The target is a putative AdoMet-dependent methyltransferase from Streptococcus. The site consists mostly of loops, with hydrophobic side chains lying among polar groups and exposed backbone.

Target sequence: MAKKYDTKAHSEVLEAVQSGHIKPGRTLDLGCGHGRNALYLASLGHEVTAVDINNEATQRIQMIADEESYNVRAGYYDINVSALPGSETFDFILSTVVFMFLDPTQIPAIIQNMQERTAIGGYNLIVCAMDTEEHPCTMPFPFTSEEDELKNYYSDWELIKYNDNLGHLHHLDEYGNPIALQFATMLAKKVT

Starting minibinder, 91 residues: MAERTFAEALAEAKRRYPDPDSPRGRQIRALEAFLERRGALDLNFTSPANKPRVAALSVEAIREGMQPADIVDLLYLLLYGDDDDDDAGRR

Structure prediction before any mutation:
Amino acid sequence: MAKKYDTKAHSEVLEAVQSGHIKPGRTLDLGCGHGRNALYLASLGHEVTAVDINNEATQRIQMIADEESYNVRAGYYDINVSALPGSETFDFILSTVVFMFLDPTQIPAIIQNMQERTAIGGYNLIVCAMDTEEHPCTMPFPFTSEEDELKNYYSDWELIKYNDNLGHLHHLDEYGNPIALQFATMLAKKVT
Amino acid sequence: MAERTFAEALAEAKRRYPDPDSPRGRQIRALEAFLERRGALDLNFTSPANKPRVAALSVEAIREGMQPADIVDLLYLLLYGDDDDDDAGRR
């Protein structure tokens, strides 16, 4: 086999780790897909719970984790329909390029559940498409974050990074052609 | 805004990425097959009136195993085309 799995985590995950904020601990990857973030974090010593609605993807993650002796529990979970089962808390909960495909009426409850399941001193990382007056989103997503929306959900947390100023645009060509898609990155630490 | 169906945009994308075994070529053809199974190839996906249906199709594609990031990239390609400027191509 040429490759076992996608080894490139999302750039914001890489940055959060490299900056020293995110250290090995109990980690939840919400909407893990094929496991680019989950497997990366597991390779660093995280105890990862990786959940997604695609059973084939989670089964493949588990097979790779078993082969590499990573501490991963991969399984089915539909973020739209219920609170995360169990009572376990996590040191790090992340969701990258997932929220824009979720039911917008469920976003407040999903974020509340993420916050409740995070240990004091733990972190949440969300990367999500935006729709702002300066950069309207023309992509047909069920949900887009408004300016400051993610920041406002975390008003009681210590904001480590919030970027709604284009620093994390998905695409910007060298000629300055408009990028149809702006992404918010919100990294916050639970302080109480 | 000029009206375009998925079929029209996919035909253009396939001309630009004719190798069905390249990463982008496989993604385009997987999306085409999905849309064909859903009877959505003739949907005018550029119309604001169809935005809810296109959003629903993207969620359905995820449930069938397409990755959210790939759907973002493919929708962008179909809406705006690919910028093929090799001298300035940073991403």

Binder helices 3 and 4 initially cover target Phe101 and the Thr138–Pro142 loop, and the interface extends to target His34, Ile53 and Asp78. Every structure and binding effect here is computed, not measured. Mutations are always in the binder, and each mutant is built from and compared with the reference, the best design so far.

The first mutant combines p.Arg63Glu, p.Gln67Glu and p.Pro68Leu. Arg63, on helix 3, touches target Ile53 and forms a salt bridge with Asp78; loop residue Gln67 hydrogen-bonds to target His34; Pro68, on helix 4, meets target Phe101. The mutant scores far below the reference and cannot be placed reliably. Repulsion between Glu63 and target Asp78 may contribute.

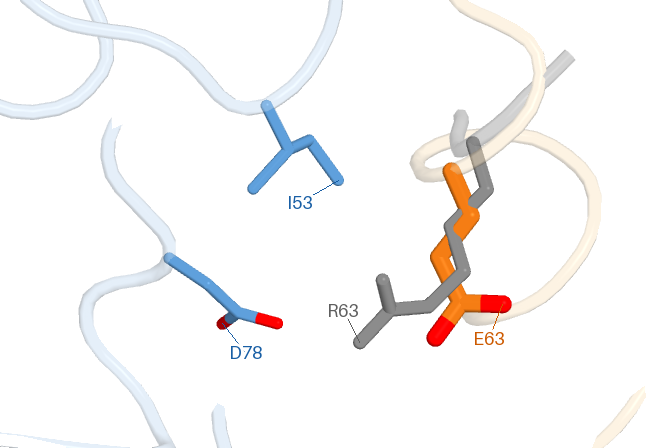
Position 63 with p.Arg63Glu laid onto the earlier pose near target Ile53 and Asp78, with the old side chain gray, the new one orange and target residues blue. Here and below, any dashes link polar atoms that lie close in one sampled model; the text counts only contacts that most of the models share.

Next, p.Arg63Glu comes with p.Gln67Met and p.Gly89Gln, altering the same polar contacts and a tail glycine with no regular partner. Predicted binding is far weaker, with no dependable pose. Glutamate cannot keep the salt bridge, nor methionine the side-chain hydrogen bond, and either loss could matter.

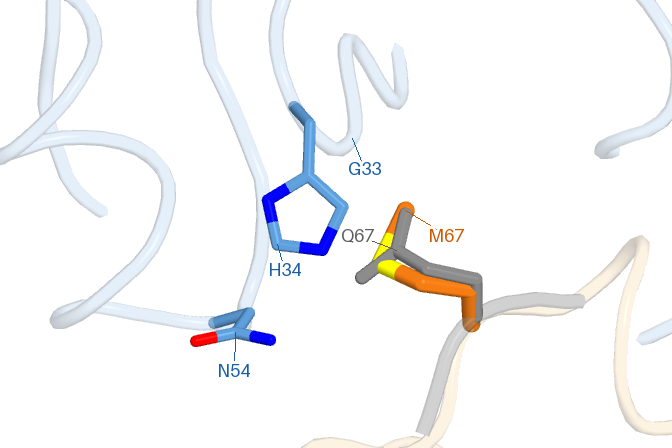
Mutation p.Gln67Met beside target Gly33, His34 and Asn54.

Another mutant carries p.Ala2Pro, p.Arg63Tyr and p.Gly89Ala. Of the original residues, only Arg63 consistently engages the target. This one scores far above the reference and replaces it. Tyr63 lies against target Ile53 and Asp78 and hydrogen-bonds to Asp78 and Asn80, a plausible fit for a ring tipped with a hydroxyl. Pro2 stays clear and Ala89 only grazes the target, so tyrosine is the likeliest contributor, though it is not tested alone.

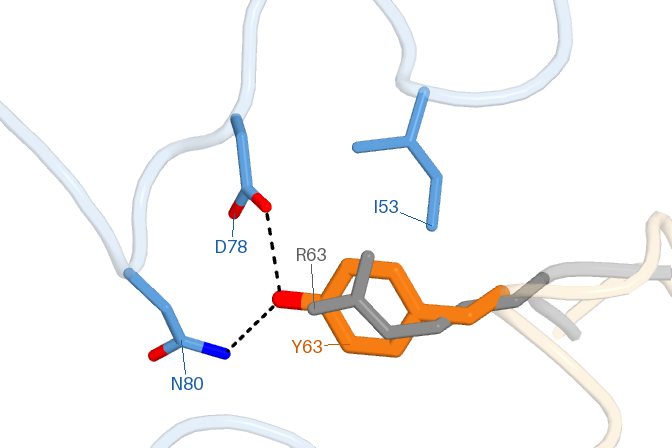
Mutation p.Arg63Tyr with target Ile53, Asp78 and Asn80.

The pair p.Lys51Arg and p.Asp82Lys changes a helix 3 lysine resting on target Pro140 and a loop aspartate brushing target His171. It is predicted to be beneficial, and both mutations carry forward. Arg51 retains the packing and hydrogen-bonds to the backbone of target Thr138 and Met139, while Lys82 bonds to that of target Leu172. Long hydrogen-bond donors appear to suit these loops.

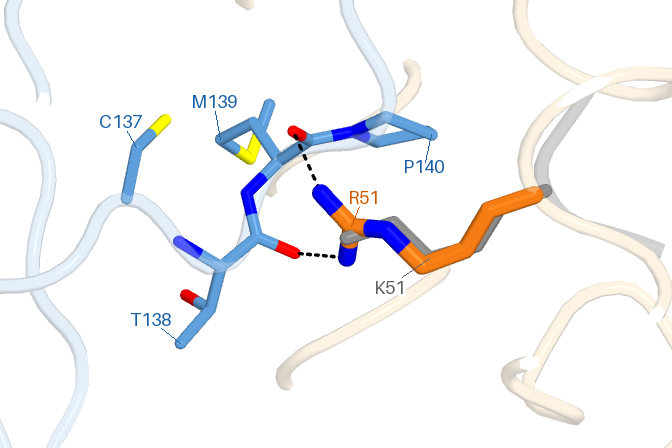
Mutation p.Lys51Arg along target Cys137 to Pro140.

With p.Ala55Lys, p.Val72Leu and p.Ala88Ile, each side chain grows. Ala55, on helix 3, touches target Pro142; Val72, on helix 4, touches target Phe101 and Phe141; Ala88 is free in the tail. The combination is predicted to be strongly deleterious. No reliable complex emerges, perhaps because the closely packed helices have little spare room against the target.

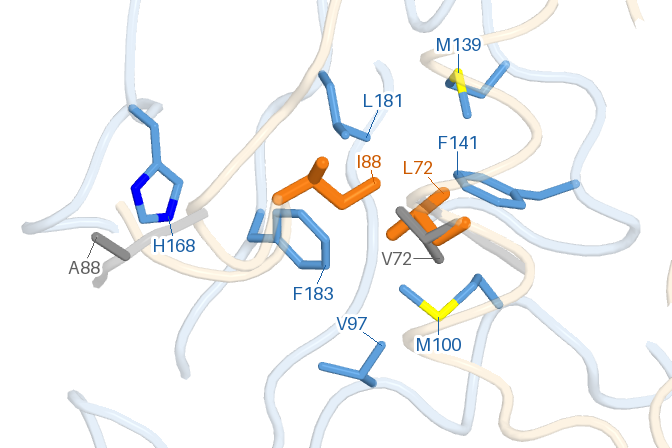
Mutations p.Val72Leu and p.Ala88Ile overlaid on the earlier pose, with target Val97, Phe141 and Phe183.

The set p.Met1Tyr, p.Ala55Trp and p.Ile62Leu alters a terminus skimming target Asp173 and Asn177, and helix 3 contacts with target Pro142 and Phe101. It scores far below the reference. Its placement is uncertain, but tryptophan could again crowd position 55.

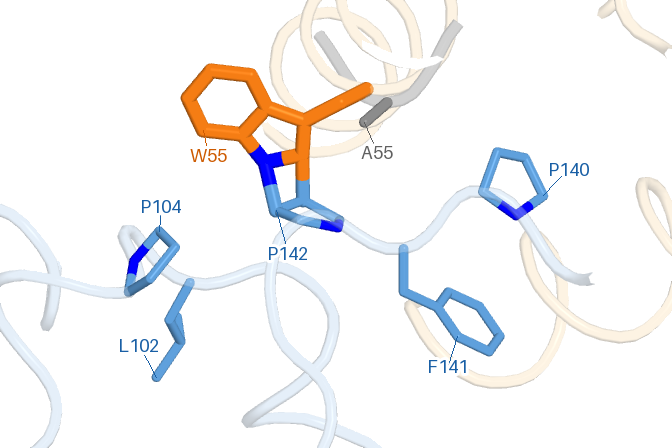
Mutation p.Ala55Trp near target Pro140, Phe141 and Pro142.

In p.Ala55Tyr, p.Lys82Asp and p.Arg91Phe, the alanine facing target Pro142 changes alongside the lysine bonded to target Leu172 and a terminal arginine that only brushes the surface. The mutant is predicted to bind much more weakly. Without a trustworthy pose, bulk at 55 and charge reversal at 82 both remain possible causes.

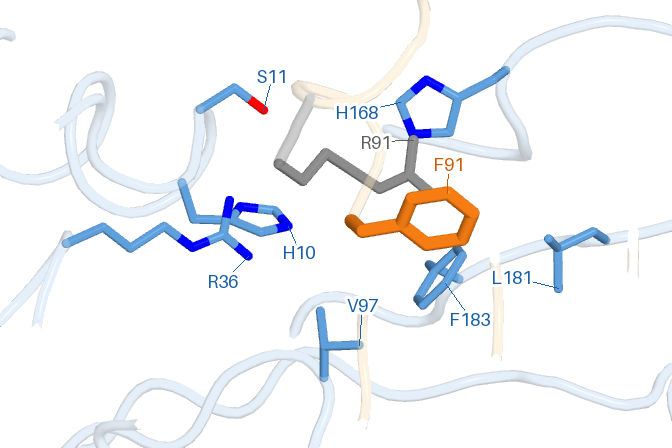
Mutation p.Arg91Phe overlaid on the earlier pose near target His10, Ser11 and Arg36.

Mutations p.Glu36Ala and p.Arg90Leu affect a helix 2 residue outside the interface and a tail residue lightly touching target Lys8 and Arg36. The result scores below the reference. Leu90 gains packing with target Val97 and a backbone hydrogen bond to target Arg36, but binder Tyr76 loses target Ile179 and Leu181. Engaging the tail may come at a cost to helix 4.

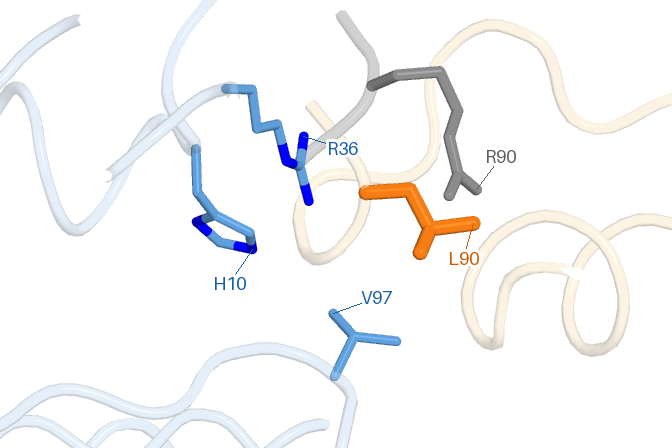
Mutation p.Arg90Leu with target His10, Arg36 and Val97.

Next come p.Tyr63Leu and p.Tyr80Lys. Tyr63 holds target Ile53 and Asp78, while Tyr80, on helix 4, hydrogen-bonds to target Thr138 and contacts Met139, Asp173 and Ile179. The predicted effect is strongly deleterious, leaving no credible pose. Each position loses both ring and hydroxyl, which probably undermines packing and hydrogen bonding together.

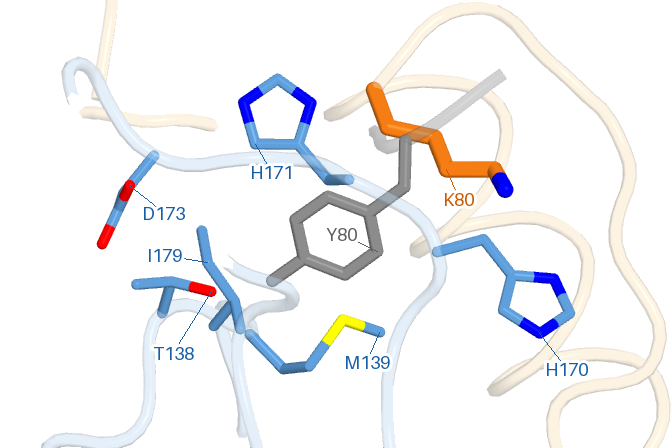
Mutation p.Tyr80Lys among target Thr138, Met139, Asp173 and Ile179.

The mutant with p.Tyr63Asn, p.Tyr76Phe and p.Arg90Lys changes the partner of target Asp78, a helix 4 ring against target Ile179 and Leu181, and the loosely engaged tail. It scores far below the reference. Asn63 keeps target Ile53 but loses Asp78, Phe76 meets target Met139, Leu169 and Ile179, and Lys90 has no lasting contact. Asparagine may be too short for the hydrogen bond, although binder Arg51 also loses its bond to target Thr138.

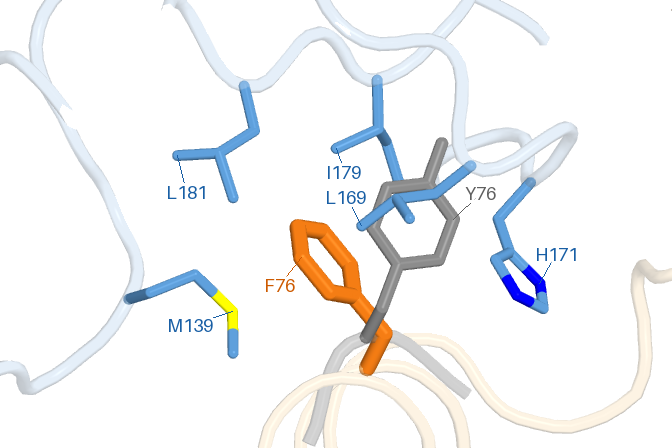
Mutation p.Tyr76Phe with target Met139, Leu169, Ile179 and Leu181.

Together, p.Tyr63Glu, p.Pro68Asp and p.Tyr80Phe replace partners of target Asp78, Phe101 and Thr138, respectively. Binding is predicted to be far weaker, and the pose is unresolved. Carboxylates beside an acid and a hydrophobic ring are likely liabilities, and they obscure any cost of removing the Tyr80 hydroxyl.

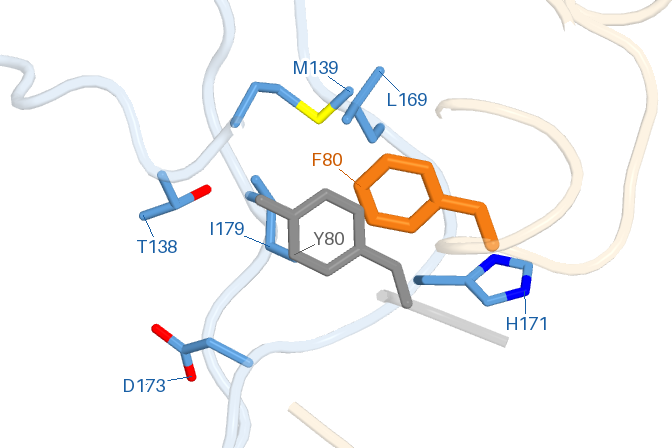
Mutation p.Tyr80Phe near target Thr138, Met139 and Asp173.

On helix 4, p.Pro68Ser and p.Leu79Tyr change residues touching target Phe101 and Met139, respectively. The pair is predicted to be neutral, so the reference stands. Ser68 keeps its packing and hydrogen-bonds to the backbone of target Val97; Tyr79 contacts target Pro140. Binder Leu75 switches from target Pro140 to Met139, and binder Tyr76 loses target Leu181, so gains and losses may cancel.

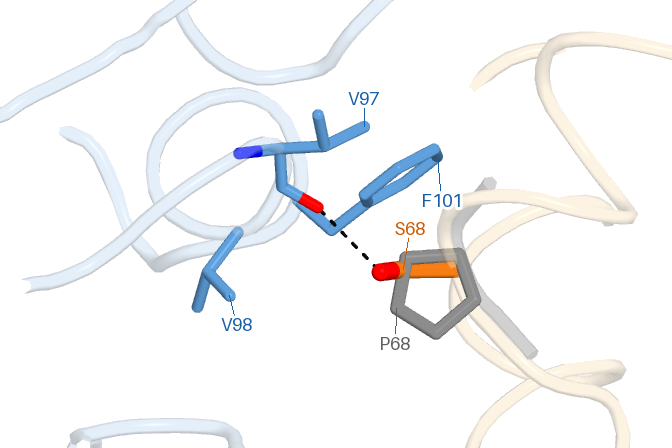
Mutation p.Pro68Ser beside target Val97, Val98 and Phe101.

The combination p.Pro2Glu, p.Arg51Ile and p.Ala55Thr changes a proline now against target Tyr175, the arginine bonded to target Thr138 and Met139, and the alanine on target Pro142. It scores far below the reference, with no convincing placement. Isoleucine cannot donate side-chain hydrogen bonds, and even threonine may be too large at 55.

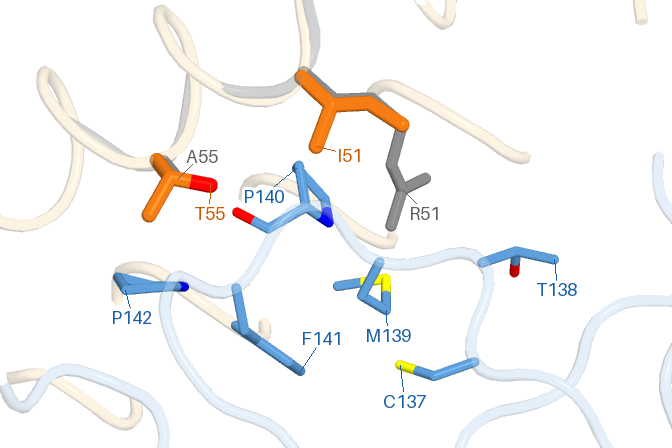
Mutations p.Arg51Ile and p.Ala55Thr overlaid on the earlier pose along target Cys137 to Pro142.

Another mutant joins p.Phe45Ile, p.Pro68Ser and p.Ile71Met. Phe45 lies in a loop outside the interface, while Pro68 and Ile71 both contact target Phe101 from helix 4. It is predicted to bind more tightly and becomes the reference. Ser68 again bonds to the backbone of target Val97, and both helix positions keep their packing. The pose shifts, bringing binder Ala55, Val59 and Ala69 against target Phe141, Phe101 and Val97, respectively, while some contacts lapse, including the bond from binder Arg51 to target Thr138. Better seating on the hydrophobic patch may explain the gain, which cannot be assigned to one mutation.

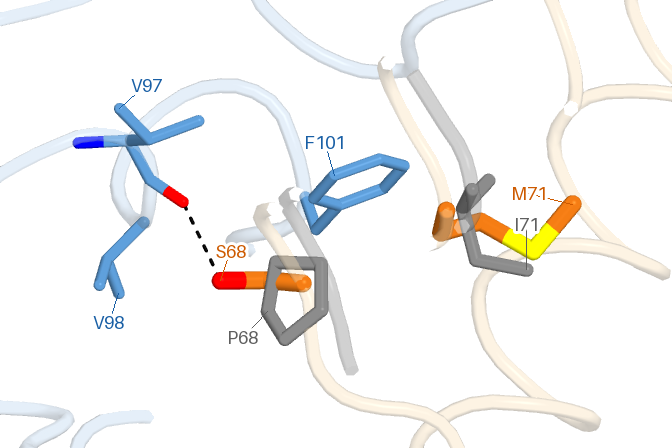
Mutations p.Pro68Ser and p.Ile71Met with target Val97, Val98 and Phe101.

With p.Arg51Lys, p.Val59Ala and p.Arg90Glu, the changes fall on an arginine against target Thr138 and Pro140, a helix 3 valine spanning target Phe101 and Pro142, and a free tail residue. They are predicted to be deleterious. Lys51 bonds to the backbone of target Cys137, but Ala59 scarcely reaches the valine's partners and Glu90 only skims the surface. Thinner hydrophobic packing plausibly outweighs the new bond.

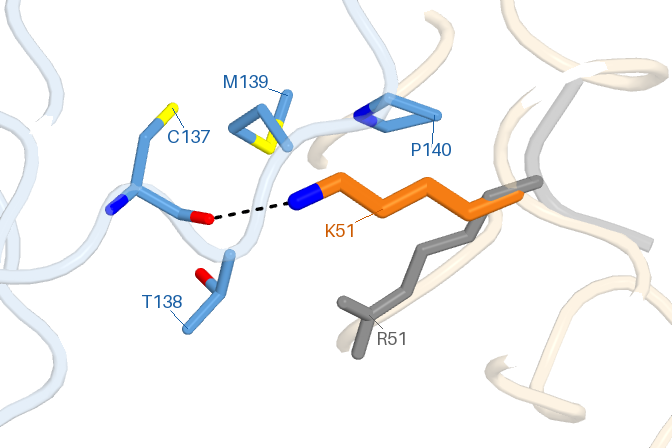
Mutation p.Arg51Lys beside target Cys137 to Pro140.

Mutations p.Tyr63Arg, p.Ser68Pro and p.Met71Ile restore starting residues. In the reference, Tyr63 bonds to target Asp78 and Asn80, Ser68 bonds to target Val97, and Met71 rests on target Phe101. The mutant scores below the reference. Arg63 recovers its salt bridge and packing on target Phe101 persists, but the hydrogen bonds to target Asn80 and Val97 disappear, suggesting that the ion pair does not make up for the combined losses.

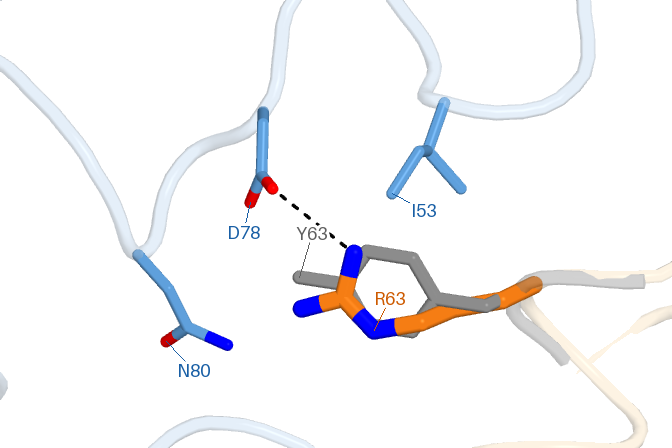
Mutation p.Tyr63Arg with target Ile53, Asp78 and Asn80.

The best design therefore carries p.Ala2Pro, p.Phe45Ile, p.Lys51Arg, p.Arg63Tyr, p.Pro68Ser, p.Ile71Met, p.Asp82Lys and p.Gly89Ala. It scores far above the start, and its interface is predicted with confidence.

Final sequence: MPERTFAEALAEAKRRYPDPDSPRGRQIRALEAFLERRGALDLNITSPANRPRVAALSVEAIYEGMQSADMVDLLYLLLYGKDDDDDAARR

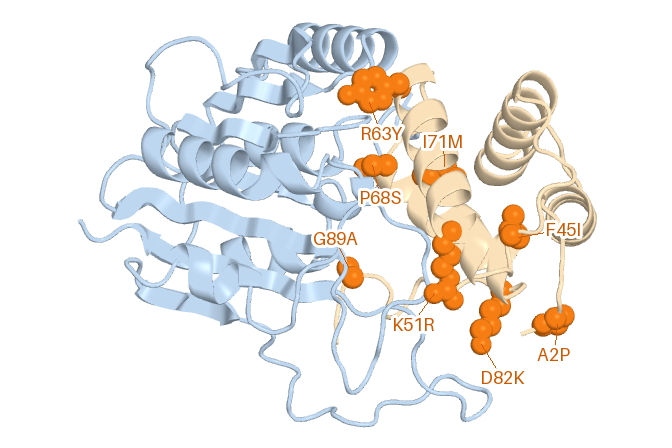
The final complex, with the target pale blue, the binder pale orange and side chains that differ from the start as orange spheres.

The predictions favor a binder that covers target Val97, Phe101 and Pro140–Pro142 with a close-fitting hydrophobic face, here binder Val59, Ile62, Met71, Val72 and Leu75, with a small alanine at 55. Around it they favor hydrogen-bond donors: tyrosine at 63 for target Asp78 and Asn80, glutamine at 67 for target His34, tyrosine at 80 for target Thr138 and, in the company of binder Ile45 and Met71, serine at 68 for the target Val97 backbone. Long basic side chains are favored at 51 and 82, the latter ending in a salt bridge with target Asp173. They disfavor acidic or shorter residues at 63, larger ones at 55, trimming at 59 and tail contacts gained at the expense of helix packing. Since every mutant combines several mutations, each positional preference remains an inference.